The nanobody in this study covered a patch of helix, loop and strand on a site-specific, adenine-specific DNA methyltransferase from Enterobacteriaceae. The patch combined a protruding arginine and exposed backbone with several aliphatic side chains. All structures and outcomes described here came from computational prediction, and none from experiment.

The target, possibly a single domain of the enzyme, had the sequence MSRFVLGNCIDVMTRIPDNAIDFILTDPPYLVGFRDRSGRTIAGDKTDEWLQPACNEMYRVLKKDALMVSFYGWNRVDRFMAAWKNAGFSVVGHLVFTKNYTSKAAYVGYRHECAYILAKGRPRLPQNPLPDVLGWKYSGNRHHPTEKPVTSLQPLIESFTHPNAIVLDPLCETQHNGSYVVMIVML

The starting nanobody, of 123 residues, had the sequence QVQLVESGGGLVQAGGSLRLSCAASGRTFSLAIMGWFRQAPGKERESVAAISIELDLTHYADSVKGRFTISRDNSKNTVYLQMNSLKPEDTAVYYCAANDERPGRRPSYADYWGQGTQVTVSS

Backbone model:
Amino acid sequence: MSRFVLGNCIDVMTRIPDNAIDFILTDPPYLVGFRDRSGRTIAGDKTDEWLQPACNEMYRVLKKDALMVSFYGWNRVDRFMAAWKNAGFSVVGHLVFTKNYTSKAAYVGYRHECAYILAKGRPRLPQNPLPDVLGWKYSGNRHHPTEKPVTSLQPLIESFTHPNAIVLDPLCETQHNGSYVVMIVML
Amino acid sequence: QVQLVESGGGLVQAGGSLRLSCAASGRTFSLAIMGWFRQAPGKERESVAAISIELDLTHYADSVKGRFTISRDNSKNTVYLQMNSLKPEDTAVYYCAANDERPGRRPSYADYWGQGTQVTVSS
Repeated sequence: MSRFVLGNCIDVMTRIPDNAIDFILTDPPYLVGFRDRSGRTIAGDKTDEWLQPACNEMYRVLKKDALMVSFYGWNRVDRFMAAWKNAGFSVVGHLVFTKNYTSKAAYVGYRHECAYILAKGRPRLPQNPLPDVLGWKYSGNRHHPTEKPVTSLQPLIESFTHPNAIVLDPLCETQHNGSYVVMIVML
Repeated sequence: QVQLVESGGGLVQAGGSLRLSCAASGRTFSLAIMGWFRQAPGKERESVAAISIELDLTHYADSVKGRFTISRDNSKNTVYLQMNSLKPEDTAVYYCAANDERPGRRPSYADYWGQGTQVTVSS
């Protein structure tokens, strides 16, 4: 069902055929500070140098007329938007996931996550579109709503895919020892 | 380098079946993807099916889903395309193709190509 492949996300994606993935769901904030297979750190200005190659690979492996949902750093949206568009994606929507708690406080208390919906080609519209404001936390919060609330993301998978769909998350886990976990899920 | 040799093409009646084979030789240890393209007269070459060497992932063109199956034999570096329920519109030259593990390849690009094998489906 699920596969977790250890390695640099770009290197792992080179092993995936063109147009093989039904849906991409990814959290690019892990792209900041991204390390390649050789262990070189991509930090600060160099984070953008590998962002475009990663987006190019995500576009290549995504099926024609399919969607990607990508979280992003709001303070770096210009960098993400450029990389998505240069790879060939069209921006087709935006999602907000509300939290019932403050996850970070600075000038304001942050109480949401947000993601863009991106398209390769012209995906069909869903018959029953999700609302663009969703909850971040599900009932049964056993491990506290920290990093990856799978139950908050399940409606996206159900709305944007089908049975036996192949879902890719090329940045499933934070870097350790210069490696990433790439998750490939057959539903 | 890598050499790809196709076999199994021919003439078949509509509704029939064919099995194409592609044997890879040479420096095959770096191959990441193998697959099949086809080109009908007057049309652009199109991807038909592809398989990941290590990830057990496949892709099929919409026009062949449910009718064609790609598979491989690791011990022989051979991929197969089982083509069932053939239609006249499947008539084309079928090319085996393969890619090394590397980023940045163009869509529908392959590092290595076979010479092609003709498949003709009569109505």

Residues were numbered sequentially along each chain, without an antibody numbering scheme. Initially, CDR1 lay against the target's Arg15 to Pro17, CDR2 extended from there to the strand residues Arg3, Ile166 and Ile184, and CDR3 reached the helical Thr14, Glu57 and Arg60. Each mutant was made from, and compared with, the best design up to that point, called the working design.

The first mutant, Glu101 to Tyr with Arg102 to Gly in CDR3, was a poorer predicted binder. Glu101 had formed a salt bridge with the target's Arg15, whereas Arg102 only grazed Thr14. The mutant could not be placed reliably on the target; the lost charge pair or a more flexible loop may have contributed.

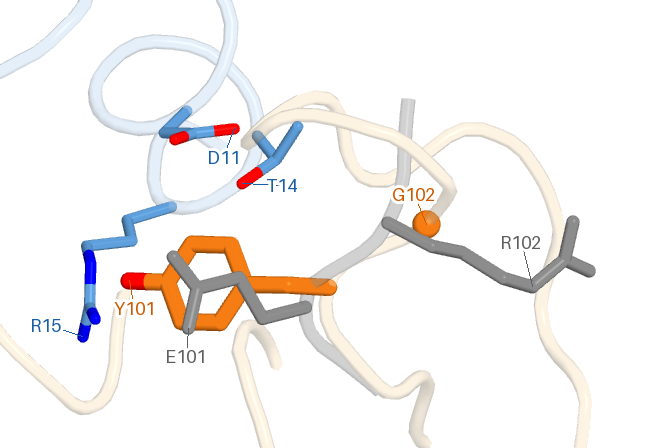
Glu101 to Tyr and Arg102 to Gly, overlaid on the earlier pose, with old side chains gray, new ones orange and target Asp11, Thr14 and Arg15 blue. Dashes in these pictures mark polar contacts in a single prediction; the text goes by what most predictions agree on, which may be fewer bonds.

Changing Ala32 to Ile in CDR1 and Leu55 to Asp in CDR2 was expected to reduce affinity. Both original residues rested against the target's Arg15, and the Leu55 backbone hydrogen-bonded to Arg3. No dependable pose emerged, so added bulk and lost nonpolar contact remained only possible causes.

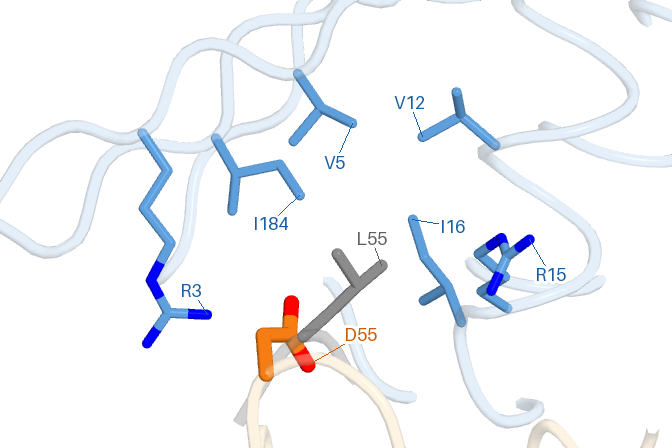
Leu55 to Asp, overlaid on the earlier pose beside target Arg3 and Arg15.

Three CDR2 substitutions, Ala50 to Met, Ile51 to Asp and His59 to Gln, gave a poorer predicted binder. Ala50 had sat against the target's Pro17, which Ile51 merely brushed, while His59 contacted Asn19 and Ala20 and hydrogen-bonded to the Asn19 backbone. The new binding mode was uncertain, although methionine may have crowded the proline.

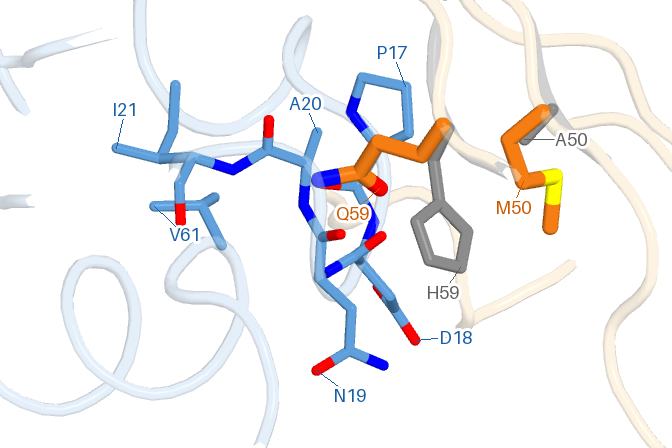
His59 to Gln and Ala50 to Met, overlaid on the earlier pose near target Pro17, Asn19 and Ala20.

Combining Leu55 to Phe, Thr58 to Gln and Arg102 to Tyr was expected to lower affinity, and left the complex poorly defined. Thr58 and Arg102 had been peripheral, near the target's Ala20 and Thr14 respectively. A rigid ring might have fitted against Arg15 less well than leucine did.

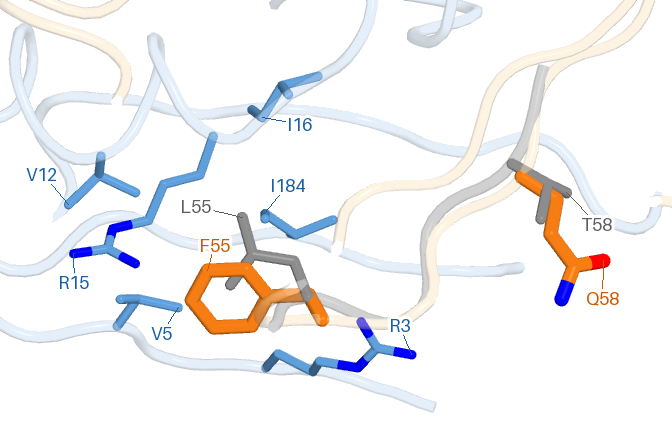
Leu55 to Phe and Thr58 to Gln, overlaid on the earlier pose with target Arg3, Arg15 and Ile16.

With Ile51 to Leu, Leu57 to Glu and Arg105 to Gln, the nanobody was a poorer predicted binder. Leu57 had nestled among the target's Ile16, Ile166 and Ile184, a costly setting for a carboxylate. Arg105 had hydrogen-bonded to the Thr14 backbone and leaned on Arg60 despite their shared charge. No trustworthy pose showed what replaced these contacts.

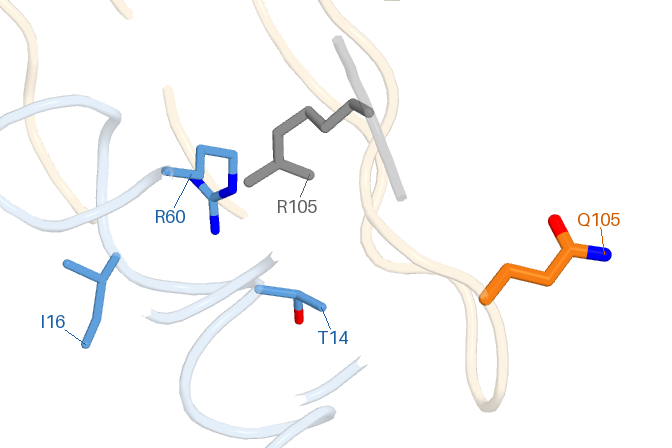
Arg105 to Gln, overlaid on the earlier pose near target Thr14, Ile16 and Arg60.

Ser52 to Asp, Leu57 to Ser and Arg102 to Pro were together expected to reduce affinity. Ser52, in CDR2, had hydrogen-bonded to the backbone of the target's Arg15, and aspartate lacks its hydroxyl donor. Serine at 57 offered the isoleucines little nonpolar surface. Both explanations were tentative, as the mutant's placement was unresolved.

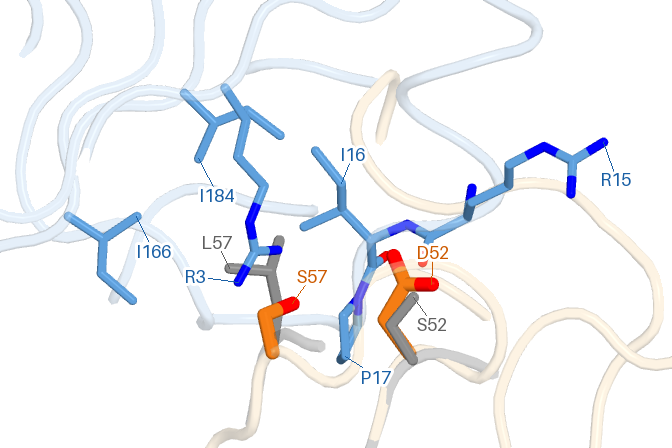
Leu57 to Ser and Ser52 to Asp, overlaid on the earlier pose with target Arg15, Ile16, Ile166 and Ile184.

The mutant pairing Leu55 to Arg with Arg102 to Tyr was a poorer predicted binder, without a settled orientation. In the earlier pose, the new arginine would have brought positive charge close to the target's Arg3 and Arg15, plausibly causing repulsion.

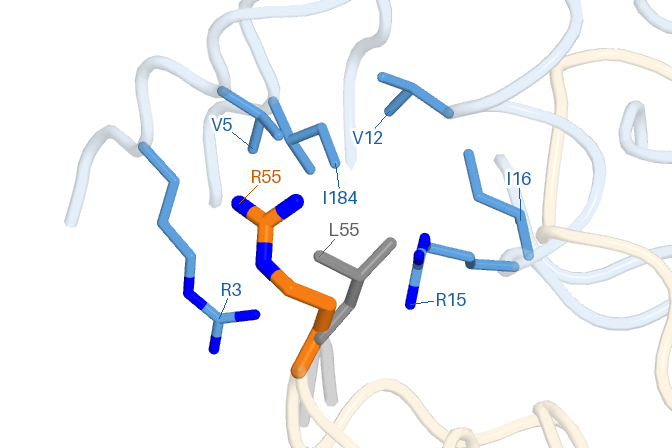
Leu55 to Arg, overlaid on the earlier pose beside target Arg3 and Arg15.

Leu55 to Ile with Arg102 to Ile was expected to diminish affinity and yielded no reliable complex. Isoleucine kept position 55 nonpolar but branched nearer the backbone, perhaps altering the fit against the target's Arg15. Replacing Arg102 could equally have been responsible, though its slight contact offered no explanation.

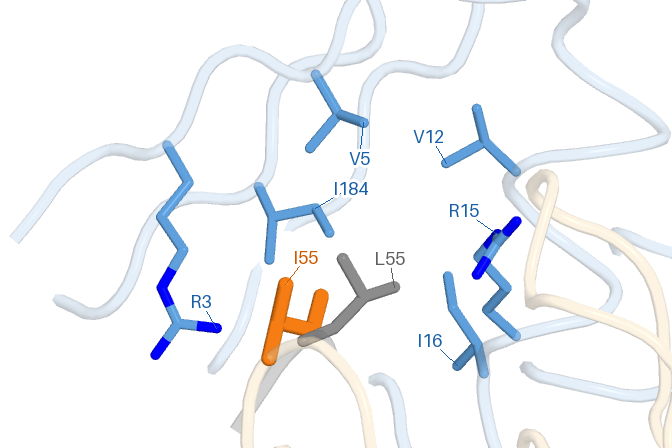
Leu55 to Ile, overlaid on the earlier pose among target Arg3, Val12 and Arg15.

Glu54 to Asp in CDR2 and Arg106 to Pro in CDR3 produced a better predicted binder, which became the working design. The shorter acid preserved the salt bridge with the target's Arg15. Arg106 had scarcely reached Asp18, Pro106 made no persistent contact, and His59 lost its packing against Ala20. The contacts did not explain the gain; proline may have stiffened the loop.

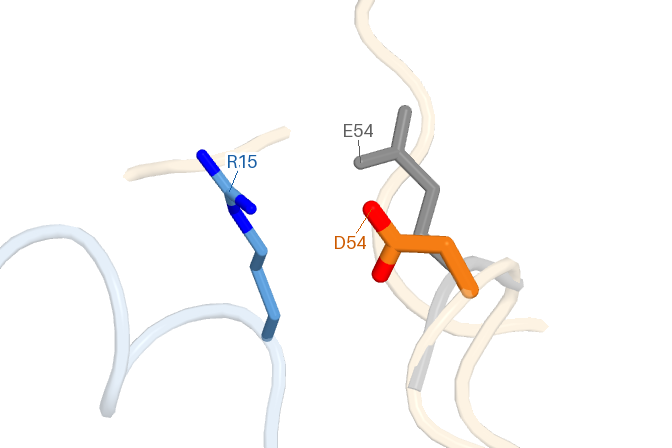
Glu54 to Asp beside target Arg15.

Introducing Ile33 to Phe in CDR1 alongside Arg102 to Gly was expected to reduce affinity sharply. Ile33 had lain across the target's Arg15, Ile16 and Pro17, at the centre of the site. An aromatic ring may have been too large there, but the mutant's position was too uncertain to tell.

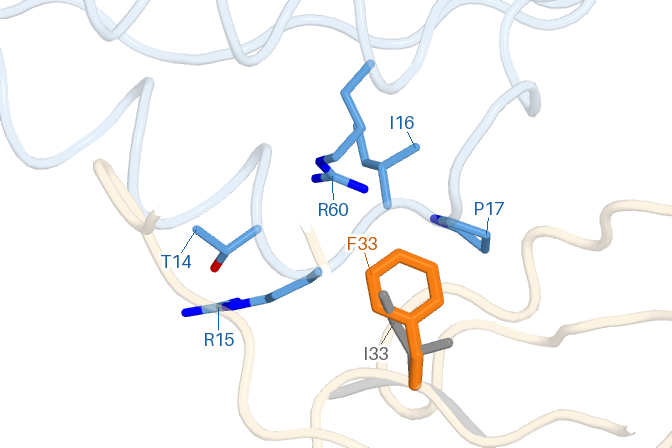
Ile33 to Phe, overlaid on the earlier pose against target Arg15, Ile16 and Pro17.

The adjacent CDR2 substitutions Leu57 to Ile and Thr58 to Asn were expected to enhance affinity, and both were carried forward. Ile57 retained the target's Ile16 and Ile184 but gave up Ile166. Asn58, like the threonine, only skimmed Ala20, while His59 regained its contact with that residue. Position 57 thus stayed aliphatic, and the pair may have seated the loop more snugly.

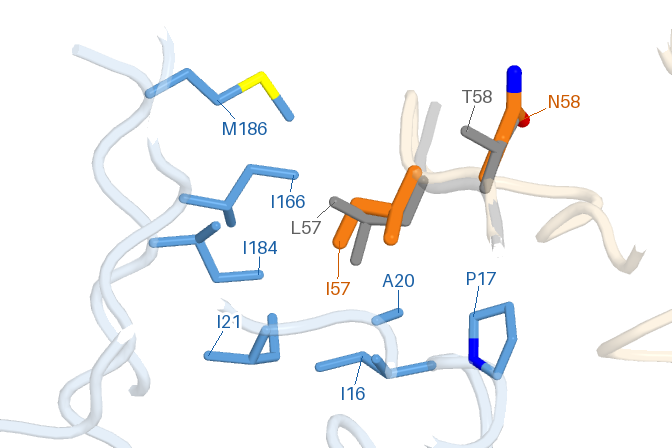
Leu57 to Ile and Thr58 to Asn near target Ile16, Ala20, Ile166 and Ile184.

Ser52 to Thr with Asp56 to Arg made a far poorer predicted binder, for which no credible pose was found. Threonine kept a hydroxyl, but its methyl group may have obstructed the hydrogen bond to the target's Arg15 backbone. Asp56, initially paired with Arg3, had by then settled against Met186, and reversing its charge may also have been costly.

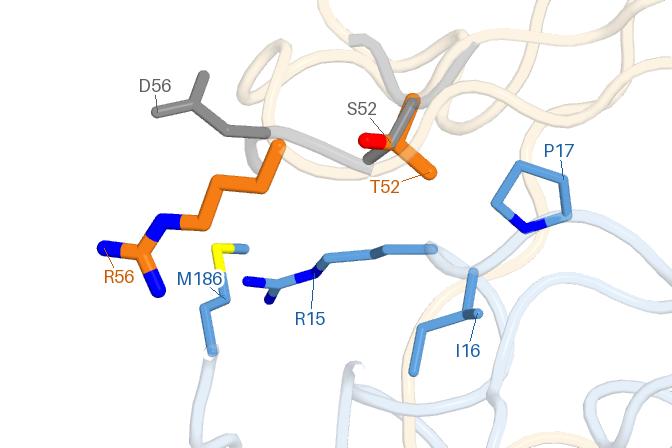
Asp56 to Arg and Ser52 to Thr, overlaid on the earlier pose with target Arg15 and Met186.

In CDR3, Glu101 to His and Arg105 to Tyr were expected to reduce affinity. His101 only grazed the target's Thr14, whereas glutamate had both packed and formed a salt bridge with Arg15. Tyr105 escaped the like charge of Arg60 but lost the hydrogen bond to the Thr14 backbone and held no lasting contact. Nothing appeared to compensate for these losses.

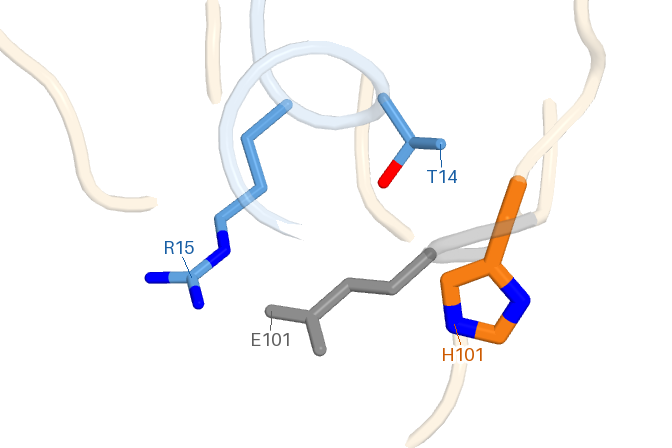
Glu101 to His near target Thr14 and Arg15.

The mutant carrying Ile33 to Val, Glu101 to Lys and Gly104 to Arg was a better predicted binder and replaced the working design. Val33 kept only the target's Pro17, and Lys101 exchanged the Arg15 salt bridge for a like-charge approach, so that bridge was evidently dispensable here. Arg104 retained glycine's backbone hydrogen bond to Glu57, added bonds to the Thr14 and Ile16 backbone, and lay against the similarly charged Arg60. Arg105 left Thr14 and Arg60 for Asn56, while Pro106 came to rest on Tyr59 and Arg60. This rearrangement of CDR3 may have outweighed the losses, although no substitution was tested alone.

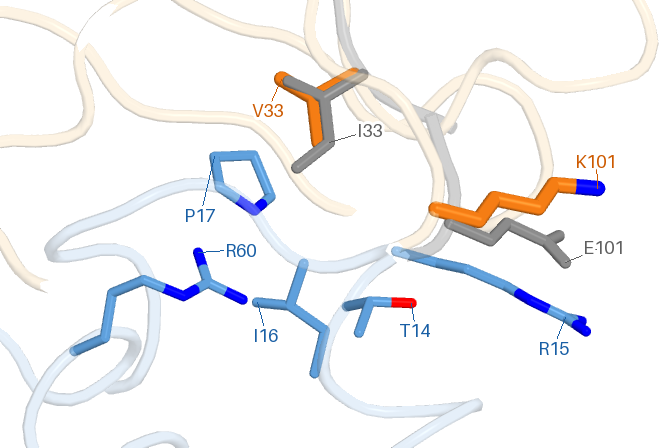
Ile33 to Val and Glu101 to Lys with target Thr14, Arg15 and Pro17.

Ala50 to Phe, Ile51 to Val and Ser52 to Asp were expected to reduce affinity greatly, and the complex could not be modelled with confidence. As with methionine earlier, a large residue at 50 may have collided with the target's Pro17, and the serine hydroxyl that bonded to the Arg15 backbone was again removed.

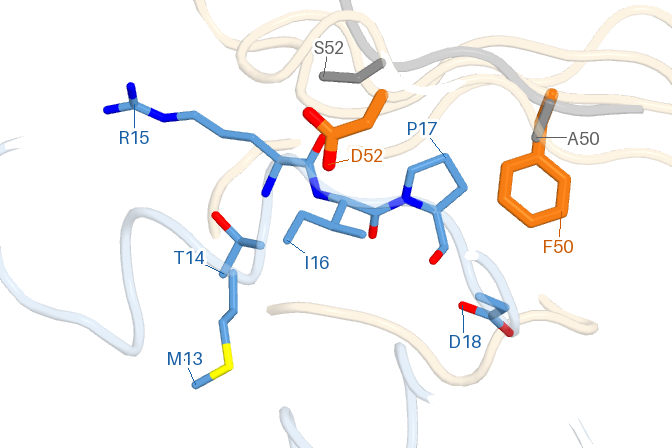
Ala50 to Phe and Ser52 to Asp, overlaid on the earlier pose along target Arg15 to Asp18.

Asp56 to Leu together with Arg105 to Gly gave a much poorer predicted binder, and the nanobody shifted on the target. Asp56 had lightly touched the target's Arg3 and Met186; leucine made no stable contact. Gly105 lost the target's Asn56 and merely brushed its Trp74 and Lys104. Pro106 also left Arg60, and the Ser108 backbone lost its hydrogen bond to Asp18, suggesting that CDR3 had become unanchored.

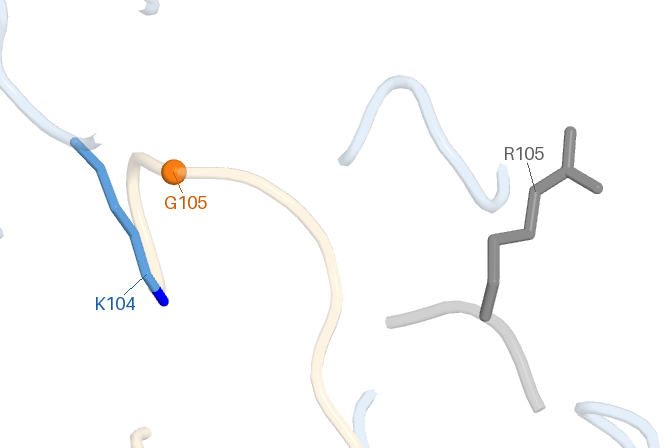
Arg105 to Gly near target Lys104, with the previous binder overlaid on the new pose.

Substituting Ser52 to Thr and Pro103 to Arg was expected to cause a large drop in affinity, with no dependable placement. Pro103 had fitted against the target's Thr14 and Glu57, and its ring probably helped shape CDR3. Threonine again threatened the close approach of position 52 to the Arg15 backbone.

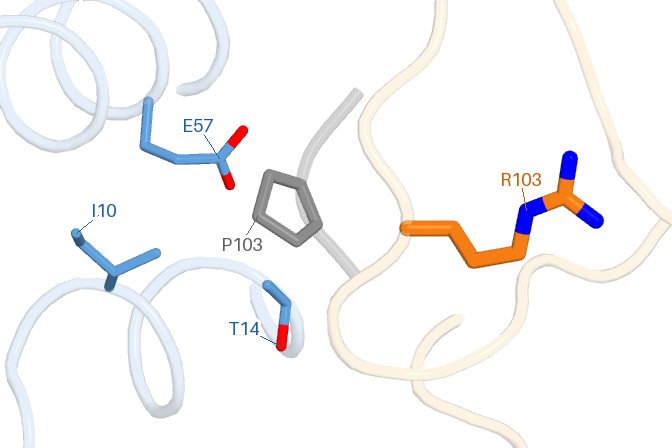
Pro103 to Arg, overlaid on the earlier pose near target Ile10, Thr14 and Glu57.

The best design overall carried Val33, Asp54, Ile57, Asn58, Lys101, Arg104 and Pro106. It was a far better predicted binder than the starting nanobody, with a confidently modelled interface.

Its sequence was QVQLVESGGGLVQAGGSLRLSCAASGRTFSLAVMGWFRQAPGKERESVAAISIDLDINHYADSVKGRFTISRDNSKNTVYLQMNSLKPEDTAVYYCAANDKRPRRPPSYADYWGQGTQVTVSS

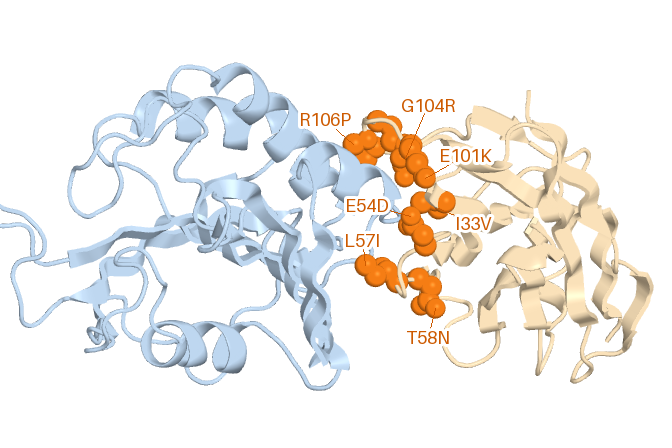
The final complex, with the target pale blue, the binder pale orange and side chains differing from the start as orange spheres.

The predictions favored a nanobody that surrounded the target's Arg15 with Ala32, Leu55, an acid at 54 and a backbone-bonding serine at 52. They favored compact nonpolar residues at 33 and 50 against Pro17, an aliphatic residue at 57 against Ile16 and Ile184, and His59 beside Asn19. In CDR3, the preferred arrangement set prolines at 103 and 106 against the helices, Arg104 on exposed target backbone, Arg105 against Asn56 and Ser108 at Asp18; nearby like charges were tolerated. They disfavored mutants with bulky residues at 33 or 50, polar residues at 57, or replacements of Ser52, Leu55, Asp56, Arg102, Pro103 or Arg105. Because substitutions always came in groups, these preferences remained inferences about individual positions.